Q: How does a small helical binder grip a site where aromatic and methionine side chains lie among charged residues and glycine-rich loops? The target is a ribosomal protein S18 acetylase RimI-like enzyme from Actinomycetes.

Target: MDLDLRLAGADDWEAFRALRLRALVDSPDAFGATLAEARSQPESVWRERVDGSAGPVVLARLGGVPVGMGGLYVPEGGDRSMVWGMWVAPEARGRGVADAIVRRLVTESERFGRPVELHVTDGNDGARRLYERNGFVDTGQRERVRAGSALMMGTLRLRD

Starting binder: QSIIEELLEIIERLNEALFKAQRNLFFYYDRNDKGVKNIRKFIRDAQKELKEFKKELKKELKKQ

A model of the two together, with the target as the first chain:
Amino acid sequence: MDLDLRLAGADDWEAFRALRLRALVDSPDAFGATLAEARSQPESVWRERVDGSAGPVVLARLGGVPVGMGGLYVPEGGDRSMVWGMWVAPEARGRGVADAIVRRLVTESERFGRPVELHVTDGNDGARRLYERNGFVDTGQRERVRAGSALMMGTLRLRD
Amino acid sequence: QSIIEELLEIIERLNEALFKAQRNLFFYYDRNDKGVKNIRKFIRDAQKELKEFKKELKKELKKQ
């Protein structure tokens, strides 16, 4: 089956939401949002997250089936961009899908002319290795995943 | 380290804080809420001022 990477549009919101909810079930501590928070969001929020207005979102499909995602957050007026929402379904792992998504987001980031950052939750060594082999370097910065959480995350930045 | 370099480091820390606020408003709050829109505008205005100040400081650093 061929891997197909495409930039999402608003009409891809259902596929994106389905992958996002699977990711939160699979790895509830790896993301800033909780499953309950994500499930409560209206359709308009999901459409806005994937319509490109806040940055490109990549969906990966194998044989037409959505299996992975990642986005680049490019805030208006901001001085940097952020890779977010990276996840690959278990059935598609070990095939370079995550690497392909990260490389596509890095390529897409070039037109914005900003530093690119991302966050990795403590203990997620697989994600850390993925990002490091794709040009991201640990900044040494750390913050809580959410206010009041004992869980921490580190900031990585794309090498110039 | 010169005073210009110290000011550039302060600007970097301020930009980081503004980015974190902007990120959290985008991911965890209703983008259409009027209060959220106002705060996002305040953030953008501050980012614009810091961008201009950083640009001027870099010009001064090149003169050294």
């Amino acid at each position: 089956m061929d891997l197909d990477l495409r930039l999402a549009g608003a009409d891809d919101w259902e596929a994106f939401r389905a992958l996002r909810l699977r990711a939160l079930v699979d790895s509830p501590d790896a993301f800033g949002a909780t499953l309950a928070e994500a499930r409560s969001q209206p359709e308009s929020v999901w459409r806005e997250r994937v319509d490109g207005s806040a940055g490109p979102v990549v969906l990966a499909r194998l044989g037409g089936v959505p299996v992975g995602m990642g986005g680049l957050y490019v805030p208006e007026g901001g001085d940097r961009s952020m890779v977010w929402g990276m996840w690959v379904a278990p059935e598609a792992r070990g095939r370079g899908v995550a690497d392909a998504i990260v490389r596509r987001l890095v390529t897409e980031s070039e037109r914005f002319g900003r530093p690119v950052e991302l966050h990795v939750t403590d203990g997620n060594d697989g994600a850390r290795r993925l990002y490091e082999r794709n040009g991201f370097v640990d900044t040494g910065q750390r913050e809580r995943v959410r206010a009041g959480s004992a869980l921490m995350m580190g900031t990585l930045r794309l090498r110039d | 380290q010169s005073i210009i370099e110290e000011l550039l480091e302060i600007i970097e820390r301020l930009n980081e804080a503004l980015f974190k606020a902007q990120r959290n408003l985008f991911f965890y709050y209703d983008r259409n809420d009027k209060g959220v829109k106002n705060i996002r505008k305040f953030i953008r205005d501050a980012q614009k001022e810091l961008k201009e100040f950083k640009k001027e400081l870099k010009k001064e650093l090149k003169k050294q």

A: It has to cover nonpolar surface while satisfying the polar groups nearby. The structures and binding outcomes here are all computational predictions, with nothing measured in an assay. Each design mutates the reference, meaning the best binder so far.

Q: What comes of tryptophan in place of Glu16, aspartate in place of Arg31 and alanine in place of Arg44?

A: This is predicted to be deleterious. Trp16 gains packing on the target's Arg80 and Gln141, but Ala44 loses the target's Glu76. In the binder's loop, a salt bridge to the target's Glu48 gives way to likely repulsion from Asp31.

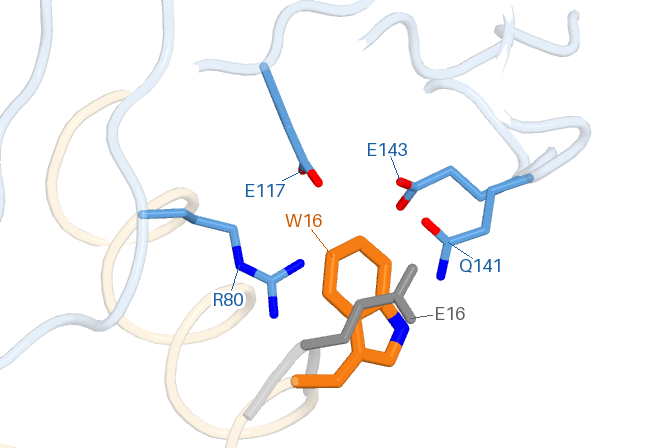
Tryptophan in place of Glu16 near the target's Arg80 and Gln141, with the old side chain gray, the new orange and target residues blue. In every panel, a dashed line is a polar contact in that particular model; the discussion ignores those that don't recur across predictions.

Q: And tyrosine in place of Lys20, with tryptophan in place of Phe27?

A: The pair is predicted to be strongly deleterious. Tyr20, on the first helix, hydrogen-bonds to the target's Glu117 and His119, but binder residues 20 and 23 both lose salt bridges to the target's Glu143. Trp27 also gives up the target's Met82.

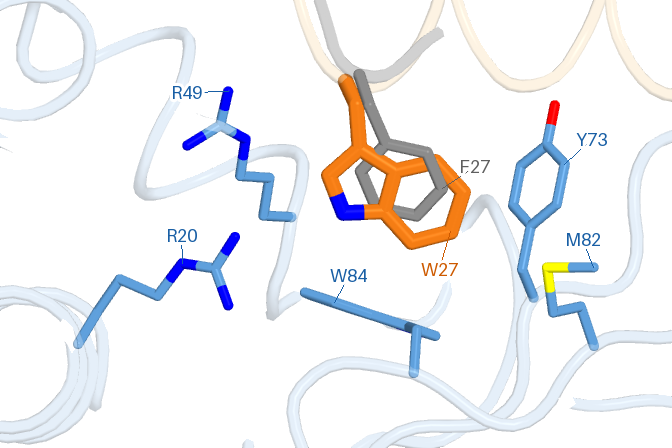
Tryptophan in place of Phe27, by the target's Tyr73, Met82 and Trp84.

Q: What about methionine in place of both Arg23 and Phe26?

A: That is predicted to be strongly deleterious, and no reliable binding arrangement emerges. Arg23 had engaged the target's Met82, His119 and Glu143, and Phe26 its Arg49, Ala54 and Tyr73. Either loss could be responsible.

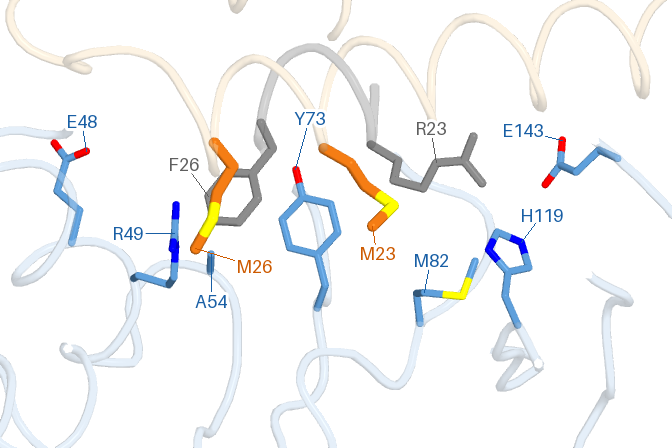
Methionine in place of Arg23 and Phe26, with the target's Arg49, Tyr73 and Glu143.

Q: Suppose proline goes in place of Arg23, and tyrosine in place of both Phe26 and Phe27?

A: The prediction is again strongly deleterious, with the binder's placement uncertain. Proline may disrupt the first helix as well as remove arginine's contacts, so the tyrosines cannot be judged separately.

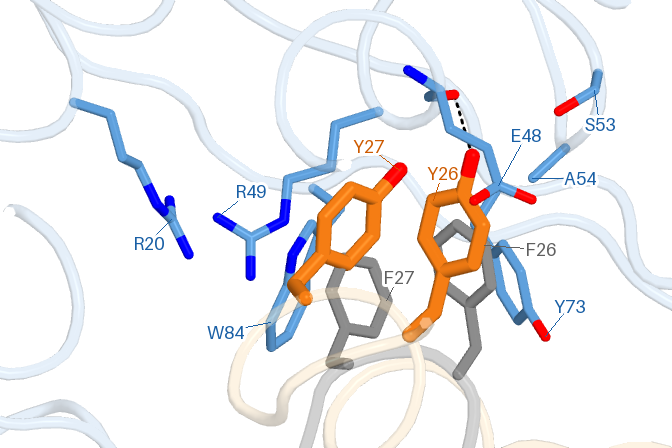
Tyrosine in place of Phe26 and Phe27, near the target's Arg49, Tyr73 and Trp84.

Q: How about arginine in place of Glu12, aspartate in place of Glu16 and tyrosine in place of Arg23?

A: Together they are predicted to be neutral, so the starting binder remains the reference. Asp16 takes over from Glu12 in pairing with the target's Arg80. Tyr23 trades polar bonds for packing across the target's Tyr73, Met82 and Trp84, which may compensate.

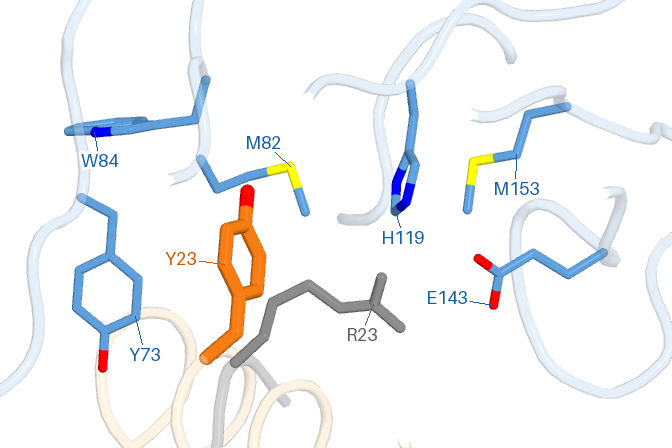
Tyrosine in place of Arg23, by the target's Tyr73, Met82 and Trp84.

Q: What of tyrosine in place of Phe26, lysine in place of Tyr29 and leucine in place of Arg44?

A: This design is predicted to be beneficial and becomes the reference. Tyr26 keeps the old ring's packing and adds a backbone hydrogen bond with the target's Arg49. Leu44, on the second helix, still rests on the target's Glu76, while position 29 has no lasting contact before or after. The credit cannot be divided.

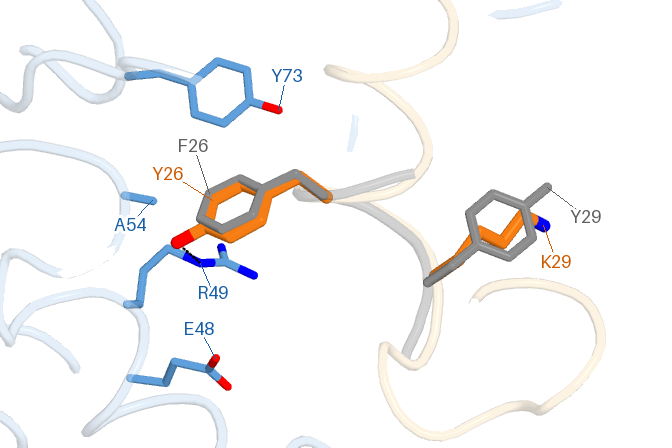
Tyrosine in place of Phe26 and lysine in place of Tyr29, near the target's Arg49 and Tyr73.

Q: And alanine in place of Glu12, with glutamate in place of Asn15?

A: The effect is predicted to be neutral, and neither is kept. Ala12 removes an acid near the target's Asp79, but Glu15 puts one back. The binder's Glu16 inherits the salt bridge to the target's Arg80.

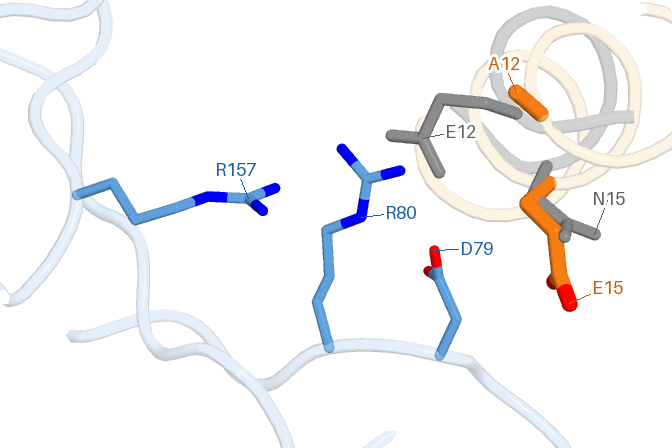
Alanine in place of Glu12 and glutamate in place of Asn15, by the target's Asp79 and Arg80.

Q: What does aspartate in place of Glu16 do with alanine in place of Ile39?

A: These mutations are predicted to be beneficial, and both join the reference. Glu16 only grazed the target's Arg80, whereas the shorter Asp16 forms a salt bridge with it. That plausibly helps, though Ala39, away from the interface, may also contribute.

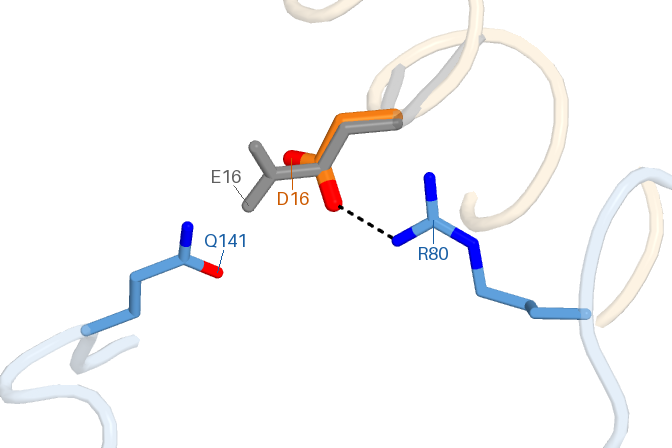
Aspartate in place of Glu16, near the target's Arg80 and Gln141.

Q: How do asparagine in place of Glu12 and lysine in place of Arg31 fare?

A: They are predicted to be beneficial and are carried forward. Lys31 preserves the salt bridge to the target's Glu48. Asn12 sheds both a bridge to the target's Arg80 and repulsion from its Asp79, perhaps a good trade now that the binder's Asp16 supplies a bridge.

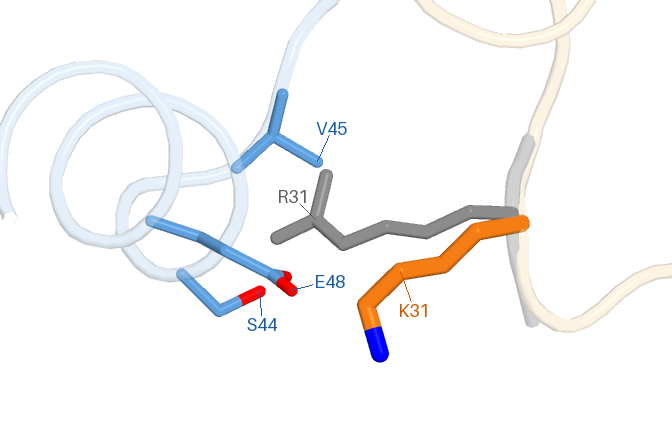
Lysine in place of Arg31, by the target's Glu48.

Q: What about tyrosine in place of Phe19 and arginine in place of Phe27?

A: The combination is predicted to be strongly deleterious. The binder shifts, and Tyr19 loses the target's Tyr73 and Pro75. Phe27 had lain against the target's Arg49, Tyr73, Met82 and Trp84, but Arg27 only skims the surface. A charge probably suits this largely nonpolar patch poorly.

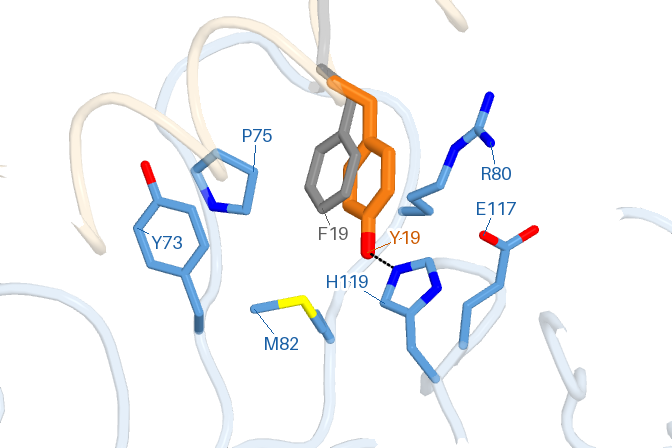
Tyrosine in place of Phe19, among the target's Tyr73, Pro75, Arg80 and Met82.

Q: And valine in place of Arg23, phenylalanine in place of Tyr26 and glutamate in place of Gln47?

A: Binding is predicted to suffer a strongly deleterious change. Val23 packs on the target's Tyr73 and Met82 but cannot bond to its His119 or Glu143. Phe26 loses the target's Arg49, while Glu47 stays on its Gly77.

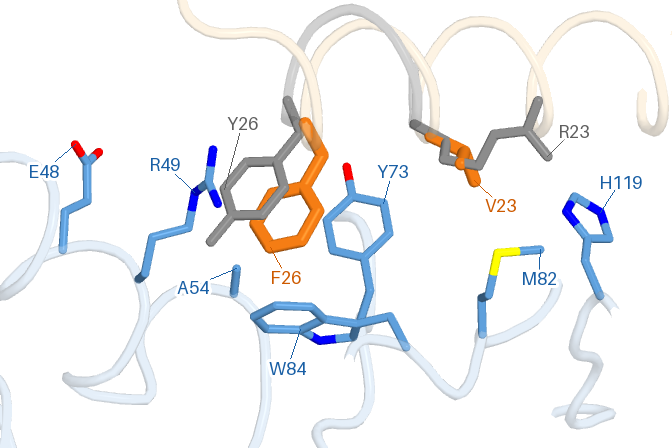
Valine in place of Arg23 and phenylalanine in place of Tyr26, near the target's Tyr73, Met82 and His119.

Q: What if phenylalanine in place of Tyr26 comes with glutamate in place of Tyr28?

A: That is predicted to be strongly deleterious. Phe26 retains its predecessor's contacts, but Glu28 abandons the target's Gly32 and Ala33, and the binder's Phe19 and Phe27 leave the target's Tyr73. The ring at 28 may help seat the helix.

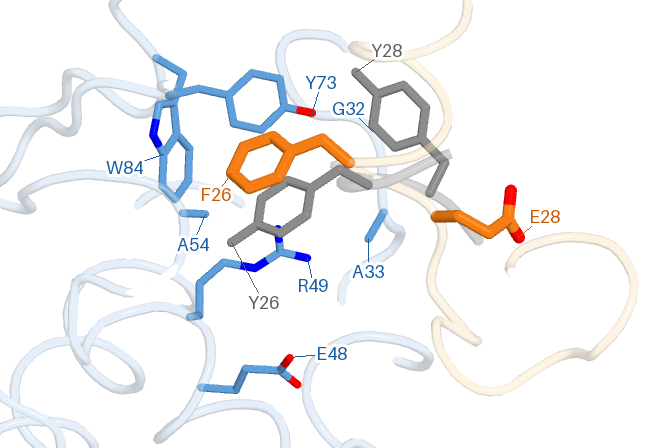
Phenylalanine in place of Tyr26 and glutamate in place of Tyr28, with the target's Gly32, Ala33 and Arg49.

Q: How about asparagine in place of Asp16, glutamate in place of Lys31 and phenylalanine in place of Leu44?

A: The set is predicted to be deleterious. Asn16 offers the target's Arg80 only a hydrogen bond, and Glu31 faces a like charge in its Glu48. Phe44's added packing on the target's Gly77 apparently cannot repay the lost salt bridges.

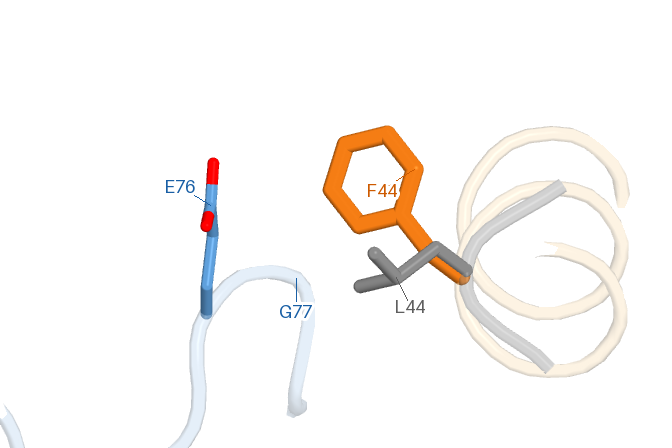
Phenylalanine in place of Leu44, by the target's Glu76 and Gly77.

Q: And tyrosine in place of Lys20, phenylalanine in place of Tyr28 and asparagine in place of Gln47?

A: The predicted effect is deleterious. Tyr20 leaves the target's Glu143 for its Glu117 and His119, and Phe28 loses its Ala33. Asn47 adds a hydrogen bond to the target's Gly77 backbone, so new hydrogen bonds evidently guarantee no gain.

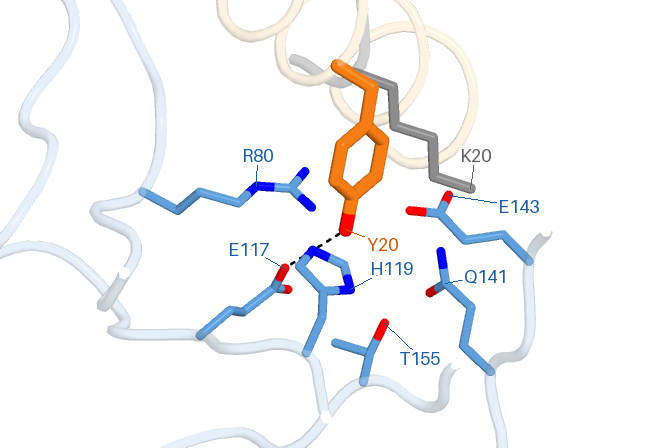
Tyrosine in place of Lys20, near the target's Glu117, His119 and Glu143.

Q: What follows from phenylalanine in place of Tyr26, histidine in place of Phe27 and isoleucine in place of Leu44?

A: These are predicted to be deleterious. Smaller, more polar His27 hardly reaches the patch that Phe27 covered. Phe26 slips from the target's Ala54 toward its Trp84, and Ile44 loses its Glu76, so thinner packing is a likely cause.

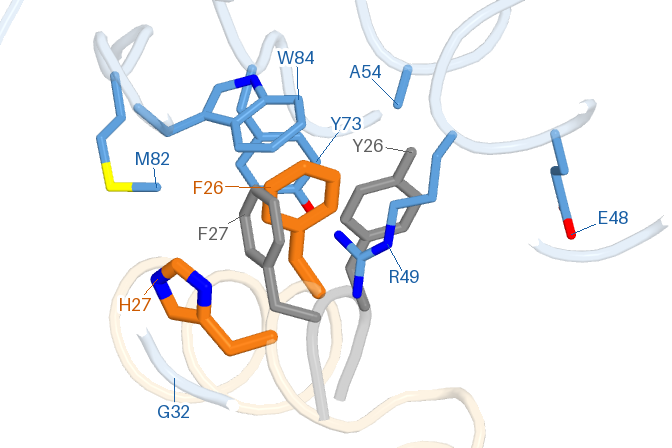
Phenylalanine in place of Tyr26 and histidine in place of Phe27, by the target's Tyr73, Met82 and Trp84.

Q: What about asparagine in place of Lys20 and arginine in place of Tyr28?

A: This pair is predicted to be deleterious. Asn20 scarcely reaches the target's Glu143, where lysine had packed. Arg28 hydrogen-bonds to the target's Gly32 backbone but leaves its Ala33, and the binder's Arg23 loses the target's His119.

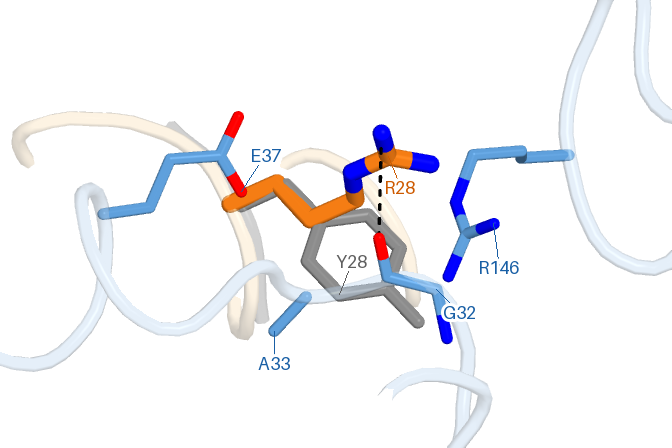
Arginine in place of Tyr28, near the target's Gly32 and Ala33.

Q: And tryptophan in place of Asp16, with glutamine in place of Tyr26?

A: The design is predicted to be strongly deleterious, with no dependable bound structure. It removes both the acid paired with the target's Arg80 and the ring against its Arg49, Ala54 and Tyr73, and either could matter.

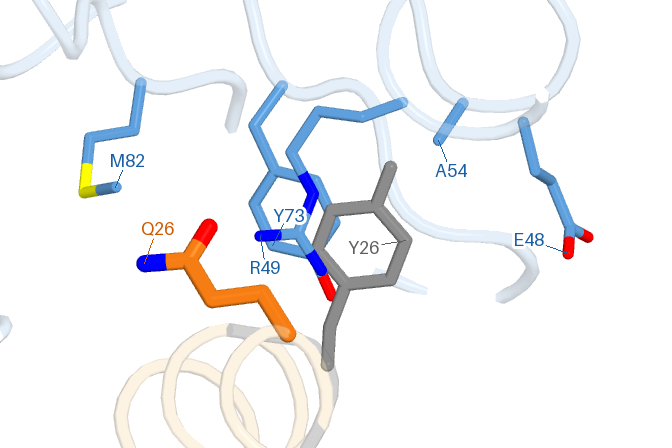
Glutamine in place of Tyr26, overlaid on the reference's pose near the target's Arg49, Ala54 and Tyr73.

Q: What of proline in place of Asp30, alanine in place of Phe42 and threonine in place of Gln47?

A: They are predicted to be deleterious. Thr47 only brushes the target's Gly77, where glutamine had packed. Positions 30 and 42 make no steady target contact, so any effect there may come through the binder's own fold.

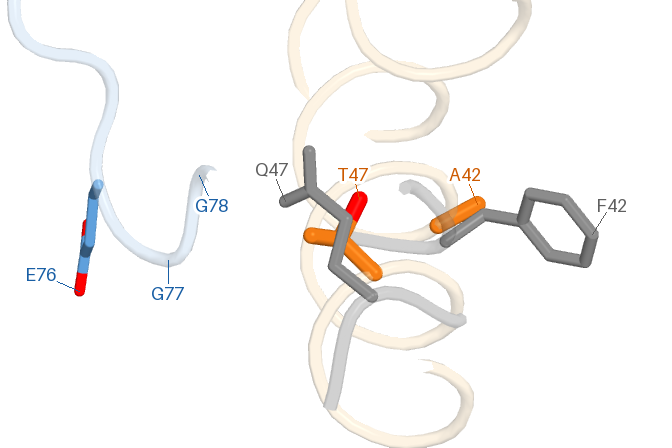
Threonine in place of Gln47 and alanine in place of Phe42, with the target's Glu76, Gly77 and Gly78.

Q: Which design is best overall?

A: The one carrying Asn12, Asp16, Tyr26, Lys29, Lys31, Ala39 and Leu44. It is predicted to be far better than the start, with a confidently modelled interface.

Final binder: QSIIEELLEIINRLNDALFKAQRNLYFYKDKNDKGVKNARKFILDAQKELKEFKKELKKELKKQ

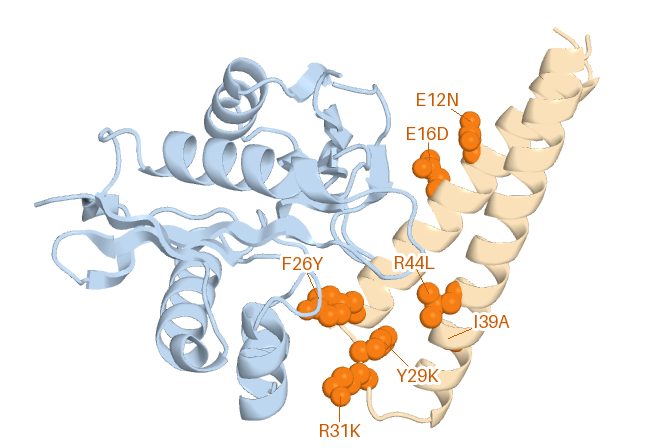
The final complex, with the target pale blue, the binder pale orange and mutated side chains as orange spheres.

Q: What does this target want from a binder?

A: The predictions favor aromatic rings along the first helix: Phe19, Tyr26 and Phe27 around the target's Tyr73, and Tyr28 on its Gly32 and Ala33. Around these, they favor complementary charges: Asp16 for the target's Arg80, Lys20 and Arg23 for its Glu143, and a positive residue at 31 for its Glu48. Tyrosine at 23 is tolerated in one combination. The binder's Gln22, Leu44 and Gln47 hold the target's loop around Glu76 and Gly77.

Because the mutations come in groups, individual preferences are inferences. The predictions argue against acids facing the target's Glu48 or Asp79, methionine, valine or proline at binder position 23, and trading the rings at 26 to 28 for polar or charged side chains.